The target was bacterial small ribosomal subunit protein uS9: MADNQYYGTGRRKNSTARVFLRPGSGNIKINNRELNEYFGRETAQMVVRQPLELVEMTEKFDMYITVSGGGTTGQAGAIRHGITRALMQYDEALRGPLRKEGYVTRDARQVERKKIGLHKARKRPQFSKR

The starting binder was a nanobody: QVQLVESGGGSAQPGGSLRLSCAVSGSIDLILSAGWFRQAPGKQRELVARIKKYSGTINYADSVKGRFTISRDNGWNTVYLQSNSLKPEDSAVYYCNVRIYDSSIGGRADYWGQGTQVTVSS

A model of the two together, with the target as the first chain:
């Protein structure tokens, strides 16, 4: 049984993810499906890959992920949050870059509220096809 | 700021060896990878070898596999390229590259040395 497994949970809106990192070659399984099979939308696939690409670790781990609740955007965010927390369990030195990019915080509204100087709510930008 | 200084270049006979060194100094938040590139006159700069810090992955150009070895000290203060069985086609200016996460700009940045000439007689 492999001893080198790292674990993180992530949450975004109503989505919850459990992320297991095991030594491997970069395979990603979400609810027993490949990343591109689980998320048809390319932007969601990109969100999942972001933490590992930031720190150049895309080929170090195989990821086994379960996710439930919410829609595609919430689930991708929950997964990213869980991957980020698993990476910080692996090596705390990664916290700085991951936090600077906003991957440590599960809720983007919390990050925006801490930015003193933003005056008001702005119209939400359109994303992809929705 | 980050500074890279290459050394160890020079002239070699075919079949000879050179050890290139790259001294890394300055304010470094987090090193992600380091590598060596080379550029011969009239050609594009090409990757020779790269080592990624956290994955441990090392990539070599096909033209140097089995002859060149990239390494570094434990602190990533120096990156090396051991260049064995040198050929005239290895003649080029060799550049050290370090990729870091730089918190002052909020992103990844590549830093380059000024280069060191390697000349293998034909």
């Amino acid at each position: 049984m492999a001893d080198n497994q790292y674990y993180g949970t992530g949450r975004r809106k109503n989505s919850t993810a459990r992320v297991f990192l095991r030594p491997g070659s970069g395979n990603i399984k979400i609810n027993n499906r490949e990343l591109n099979e689980y998320f048809g939308r390319e932007t969601a696939q990109m969100v999942v890959r972001q933490p590992l690409e930031l720190v150049e670790m895309t080929e170090k781990f195989d990821m086994y992920i379960t996710v439930s609740g919410g829609g595609t955007t919430g689930q991708a965010g929950a997964i990213r949050h869980g991957i980020t927390r698993a990476l910080m369990q692996y090596d705390e030195a990664l916290r700085g870059p991951l936090r600077k990019e906003g991957y440590v915080t599960r809720d983007a509204r919390q990050v925006e509220r801490k930015k003193i100087g933003l005056h008001k709510a702005r119209k939400r930008p359109q994303f992809s096809k929705r | 700021q980050v500074q890279l200084v290459e050394s160890g270049g020079g002239s070699a006979q075919p079949g000879g060896s050179l050890r290139l060194s790259c001294a890394v100094s300055g304010s470094i938040d987090l090193i992600l990878s380091a590598g060596w590139f080379r550029q011969a006159p009239g050609k594009q700069r090409e990757l020779v070898a790269r080592i990624k810090k956290y994955s441990g992955t090392i990539n070599y150009a096909d033209s140097v596999k089995g002859r060149f070895t990239i390494s570094r000290d434990n602190g990533w203060n120096t990156v090396y390229l051991q260049s064995n069985s040198l050929k005239p086609e290895d003649s080029a200016v060799y550049y050290c590259n370090v990729r870091i996460y730089d918190s002052s700009i909020g992103g990844r940045a590549d830093y380059w040395g000024q280069g060191t000439q390697v000349t293998v007689s034909s």

The site joined two helix-and-loop stretches of uS9. One, Glu53 to Lys60, mixed glutamates with hydrophobic side chains, and the other included Leu94, Pro97 and Lys100. The nanobody met the glutamates with Lys52, Arg99 and Arg108, and nonpolar surfaces with Leu30, Leu32, Tyr54 and Tyr101. Numbering is sequential along each chain, and all mutations are in the nanobody. Every structure and outcome here was predicted, not measured.

Round 1 tried Y54F and Y101F, and the modelled interaction got stronger. In CDR2, Phe54 still touched target Met57 and Leu94, added Asp91 and Ala93, and switched its backbone hydrogen bond from Lys60 to Tyr90. In CDR3, Phe101 kept the tyrosine's contacts with target Leu54, Pro97 and Lys100. Removing a hydroxyl may help a ring settle against nonpolar surface, though this round couldn't separate the mutations. Both were kept.

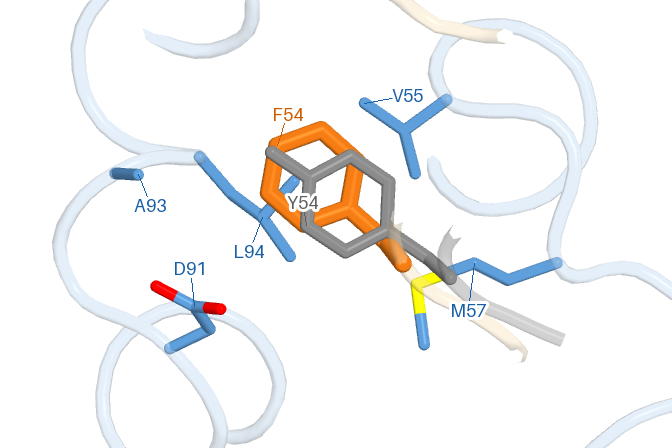
Y54F near target Met57, Ala93 and Leu94, with the old side chain gray, the new one orange and target residues blue. Only one of the repeated predictions is pictured each time, with dashes for its possible hydrogen bonds; the discussion ignores those that don't recur across predictions.

T57I and R108K, in round 2, strengthened the modelled interaction. Thr57 by then had no steady partner, whereas Ile57 rested against target Glu59. Lys108 retained arginine's hydrogen bond to the target's Glu53 backbone, and added packing and a backbone bond at Leu54, plus a salt bridge to Glu56. The slimmer cation may have fitted better, but either mutation could have been responsible. Both carried forward.

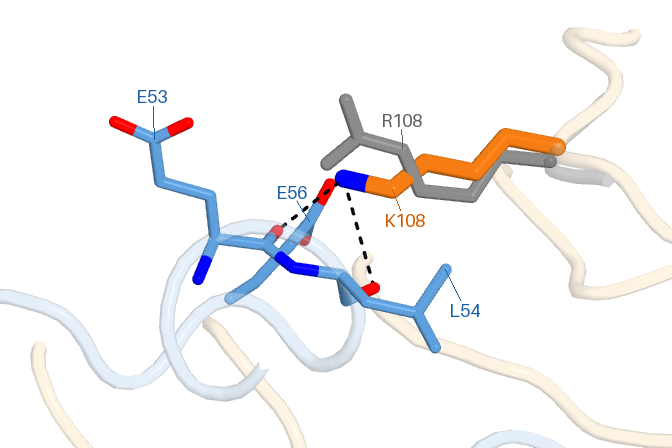
R108K beside target Glu53, Leu54 and Glu56.

Round 3 paired L32W with S33G in CDR1, and the modelled interaction became much weaker. Leu32 had been touching target Val55, and Ser33 hydrogen bonding to Glu56. The mutant couldn't be placed reliably, so crowding by tryptophan and loss of the serine hydroxyl are only possible causes.

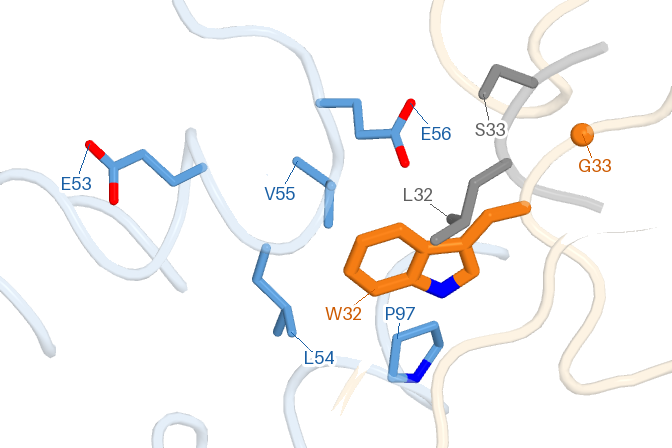
L32W and S33G near target Val55 and Glu56.

With L30V and L32W, round 4 gave a far weaker modelled interaction. The leucines had covered target Pro97 and Val55, and no trustworthy arrangement emerged without them. Sharing Trp32 with the previous round made its bulk a suspect, though it was never tested alone.

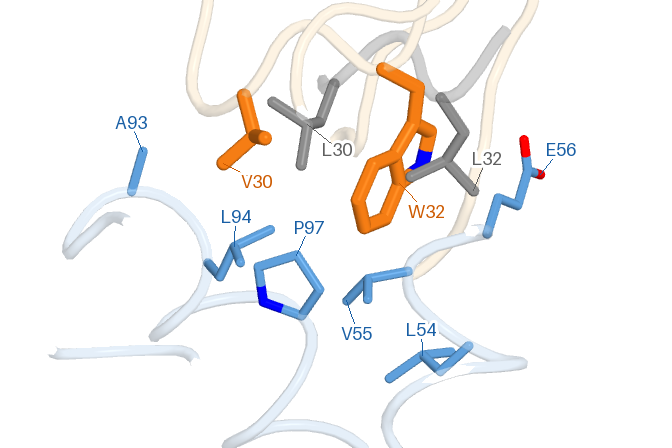
L30V and L32W near target Val55 and Pro97.

Round 5 made F54W alone, which weakened the modelled interaction sharply. Phe54 had nestled among target Met57, Asp91, Ala93 and Leu94. The tryptophan version had no dependable pose, perhaps because the larger indole didn't fit that patch.

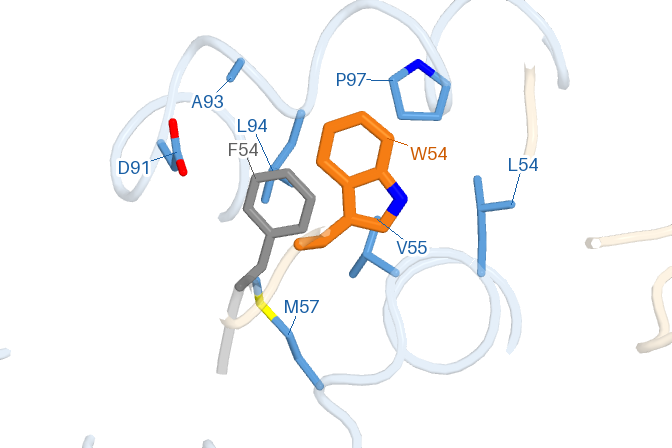
F54W among target Met57, Asp91, Ala93 and Leu94.

After S33Y in round 6, the modelled interaction was weaker. Tyr33 leaned on target Glu56, as did the nanobody's Lys52, but serine's hydrogen bond was gone. Packing was probably a poor substitute for a small donor well placed beside a carboxylate.

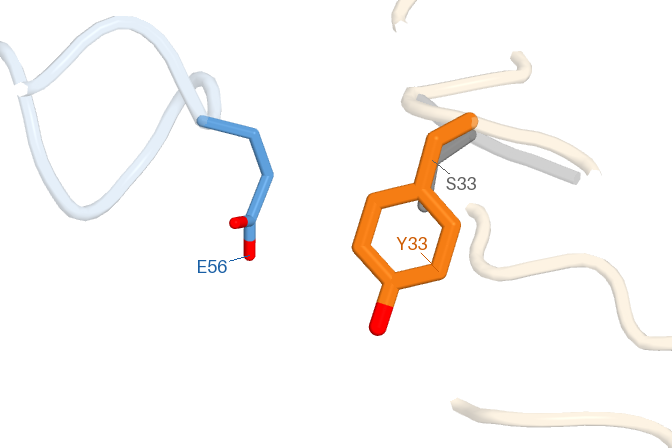
S33Y beside target Glu56.

Round 7 combined L30I and F54M, leaving the modelled interaction much weaker. Leu30 had lain on target Pro97 and Phe54 against Met57 and Leu94, but the new contacts were uncertain. Both replacements were hydrophobic, which suggests that shape mattered at one position or both.

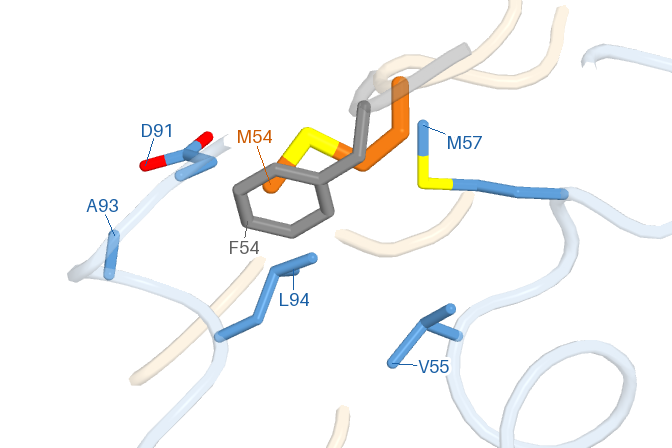
F54M near target Met57, Ala93 and Leu94.

In round 8, I57L and F101R greatly weakened the modelled interaction. Leu57 only grazed target Glu59. Arg101 kept target Leu54 and formed a salt bridge with Glu101, but gave up Pro97 and Lys100. The nanobody's Asp29 also paired with target Lys100, while its Ser103 and Lys108 each lost a backbone hydrogen bond. The new charge pairs apparently couldn't repay the losses.

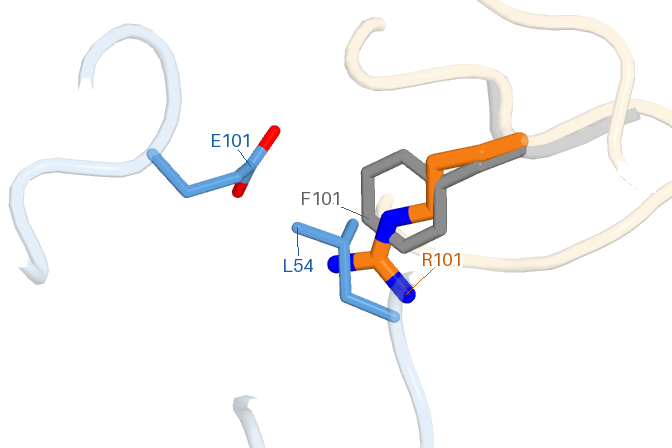
F101R near target Leu54 and Glu101, with the old binder laid onto the new pose.

Round 9 tested K108I, and the modelled interaction got far weaker. Lysine had engaged target Glu53, Leu54 and Glu56, whereas the mutant found no convincing placement. Isoleucine's short, uncharged side chain cannot donate hydrogen bonds, a likely handicap at this acidic spot.

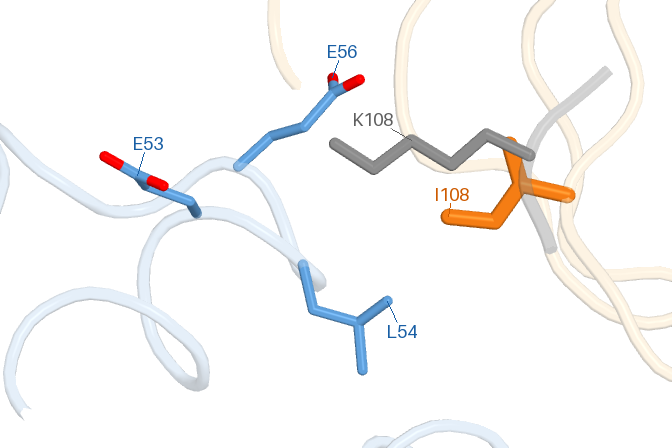
K108I beside target Glu53, Leu54 and Glu56.

F101M and G106A came in round 10, with a much weaker modelled interaction. Met101 held target Leu54 and Pro97 but lost Lys100, while Ala106, like the glycine, hardly reached uS9. These modest contact changes don't explain so large a drop.

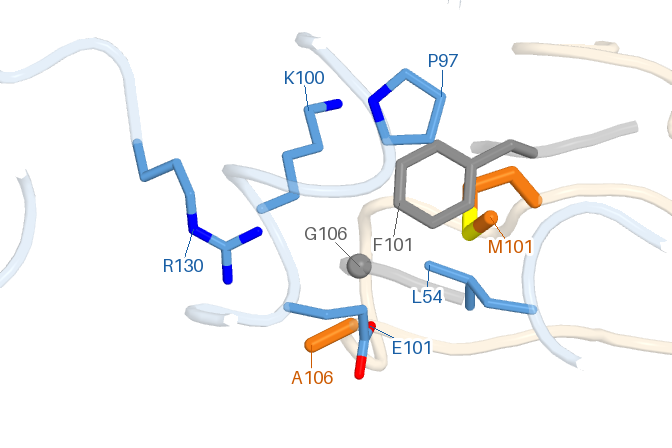
F101M and G106A near target Leu54, Pro97, Lys100 and Glu101.

Round 11 introduced L30Q and S103R, and the modelled interaction weakened greatly. Leu30 had covered target Pro97, and Ser103 had made a backbone hydrogen bond to Lys100. No reliable complex resulted. A polar group over proline or a positive charge near lysine could each have hurt.

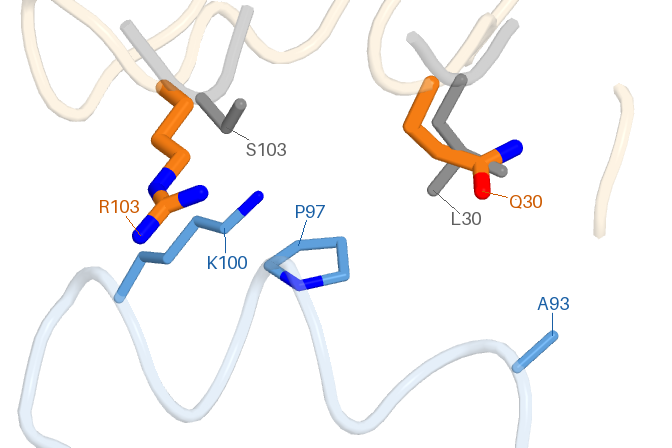
L30Q and S103R near target Ala93, Pro97 and Lys100.

Round 12 introduced S103Y, and the modelled interaction grew stronger. Tyr103 preserved the backbone bond to target Lys100 and added packing on Gly96 and Pro97, while the nanobody's Phe101 reached target Glu101. Glycine leaves a helix surface open, plausibly giving the ring somewhere to lie. This became the best design so far.

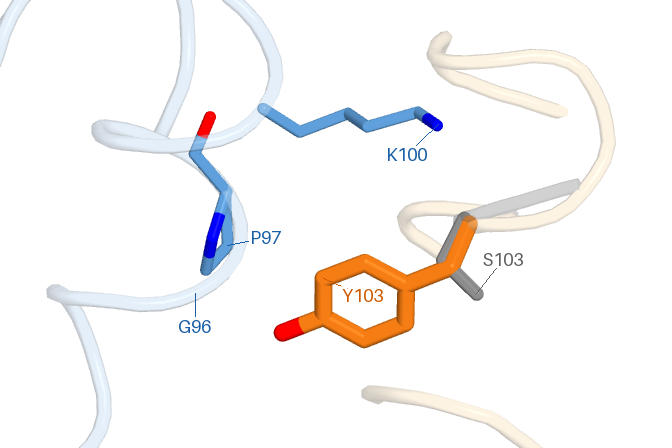
S103Y beside target Gly96, Pro97 and Lys100.

With L32Y and K52L in round 13, the modelled interaction was far weaker. Leu32 had by now been resting on target Glu56, and Lys52 pairing with Glu59. The mutant's position was unresolved, but leucine cannot form that salt bridge, and another large aromatic at 32 may have crowded the interface.

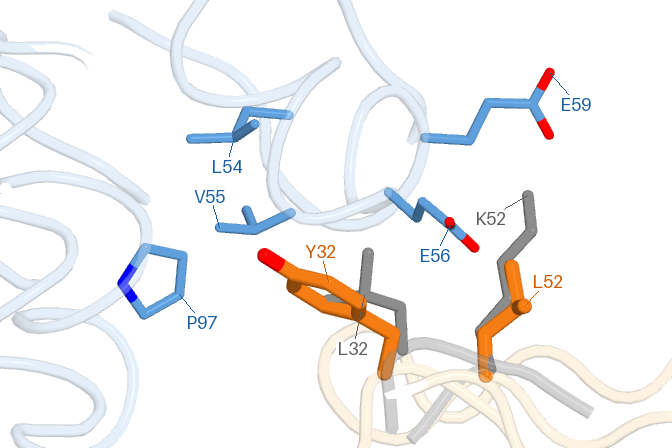
L32Y and K52L near target Val55, Glu56 and Glu59.

Round 14, K52N plus Y103D, also made the modelled interaction much weaker. Asn52 lost the salt bridge to target Glu59, and neighbouring Ser55 and Ile57 in CDR2 lost packing. Asp103 held target Lys100 but left Gly96 and Pro97 uncovered. Either side's losses could have contributed.

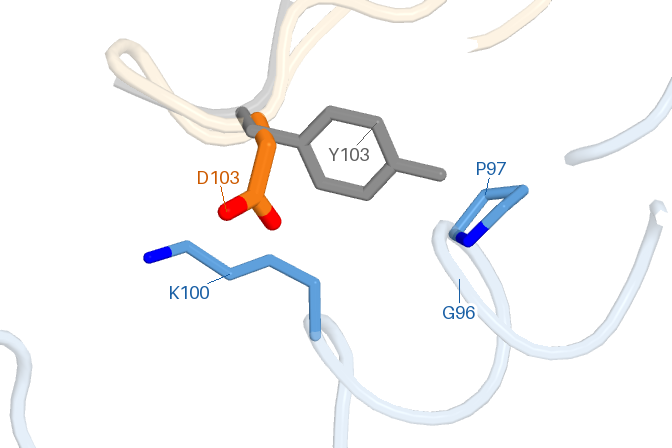
Y103D beside target Gly96, Pro97 and Lys100.

F54Y and Y103S restored two starting residues in round 15, and the modelled interaction weakened steeply. Tyr54 lost contact with target Asp91 and the backbone bond to Tyr90, while Ser103 touched only Lys100. This agreed with the earlier rounds, without isolating the hydroxyl's cost at 54.

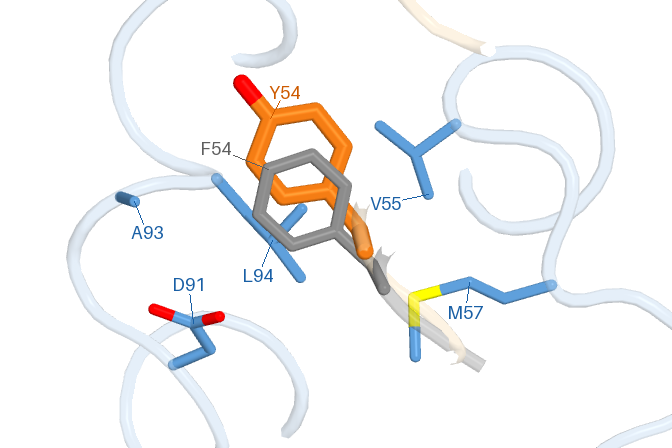
F54Y among target Met57, Asp91, Ala93 and Leu94.

Round 16 tried Y103N alone, giving a weaker modelled interaction. Asn103 kept the backbone bond to target Lys100 but not the packing on Gly96 and Pro97, supporting the idea that the ring mattered. The nanobody's Ser55 also lost its backbone bond to target Lys60.

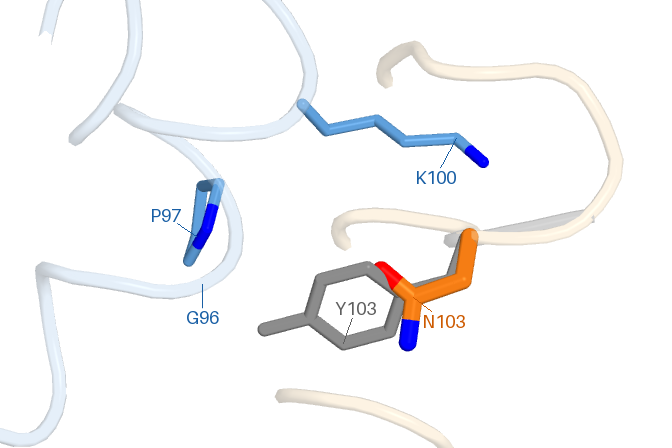
Y103N beside target Gly96, Pro97 and Lys100.

In round 17, S55Q and G106F left the modelled interaction much weaker. Gln55 traded the bond to target Lys60 for bonds to the Thr58 and Glu59 backbone, and Phe106 pressed on Lys100, which glycine had only brushed. However, Phe54 lost its bond to target Tyr90, and Ile57 came off Glu59. The bigger side chains may have displaced more useful contacts.

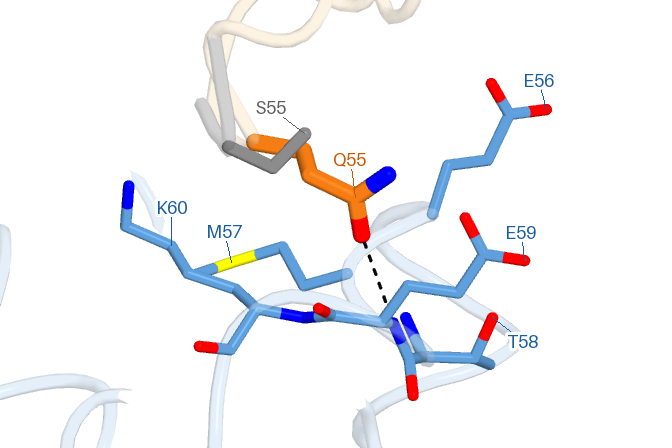
S55Q near target Met57, Thr58, Glu59 and Lys60.

The best design overall came from round 12, carrying Y54F, T57I, Y101F, S103Y and R108K. Its interface was confidently predicted, and its modelled interaction was far stronger than at the start.

Its sequence was: QVQLVESGGGSAQPGGSLRLSCAVSGSIDLILSAGWFRQAPGKQRELVARIKKFSGIINYADSVKGRFTISRDNGWNTVYLQSNSLKPEDSAVYYCNVRIFDYSIGGKADYWGQGTQVTVSS

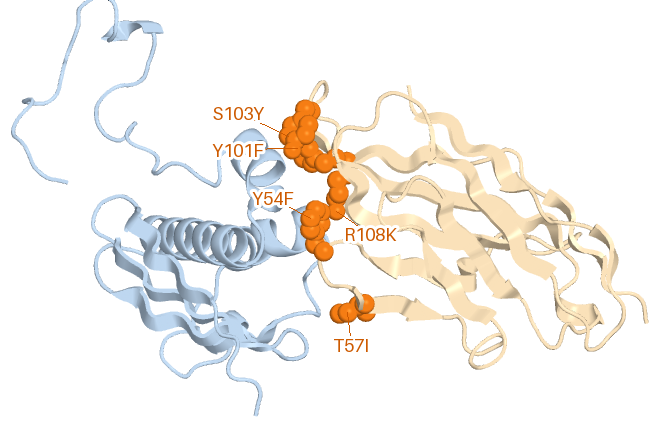
The final complex, with uS9 pale blue, the nanobody pale orange and side chains that differ from the start as orange spheres.

For this target, the predictions favored well-fitted aromatic rings on the binder: Phe54 against target Met57, Asp91, Ala93 and Leu94, Phe101 across target Leu54, Pro97 and Lys100, and Tyr103 over target Gly96 and Pro97. Along the acidic stretch they favored cations and hydrogen bond donors, with Lys52 at target Glu59, Ser33 and the unvaried Arg99 at target Glu56, and Lys108 at the target's Glu53 backbone. Lys108's salt bridge did not persist in the final model. Binder Leu30, Leu32 and Ile57 supplied aliphatic packing, though they were only ever mutated alongside other positions.

The clearest things to avoid in the binder, judging by single mutations, were tryptophan at 54, isoleucine at 108, tyrosine at 33 and a small polar residue at 103. Paired mutations also cast doubt on large aromatics at 32, and on removing the charge at 52 or the ring at 101. New salt bridges and hydrogen bonds were not favored when they came at the expense of the central packing.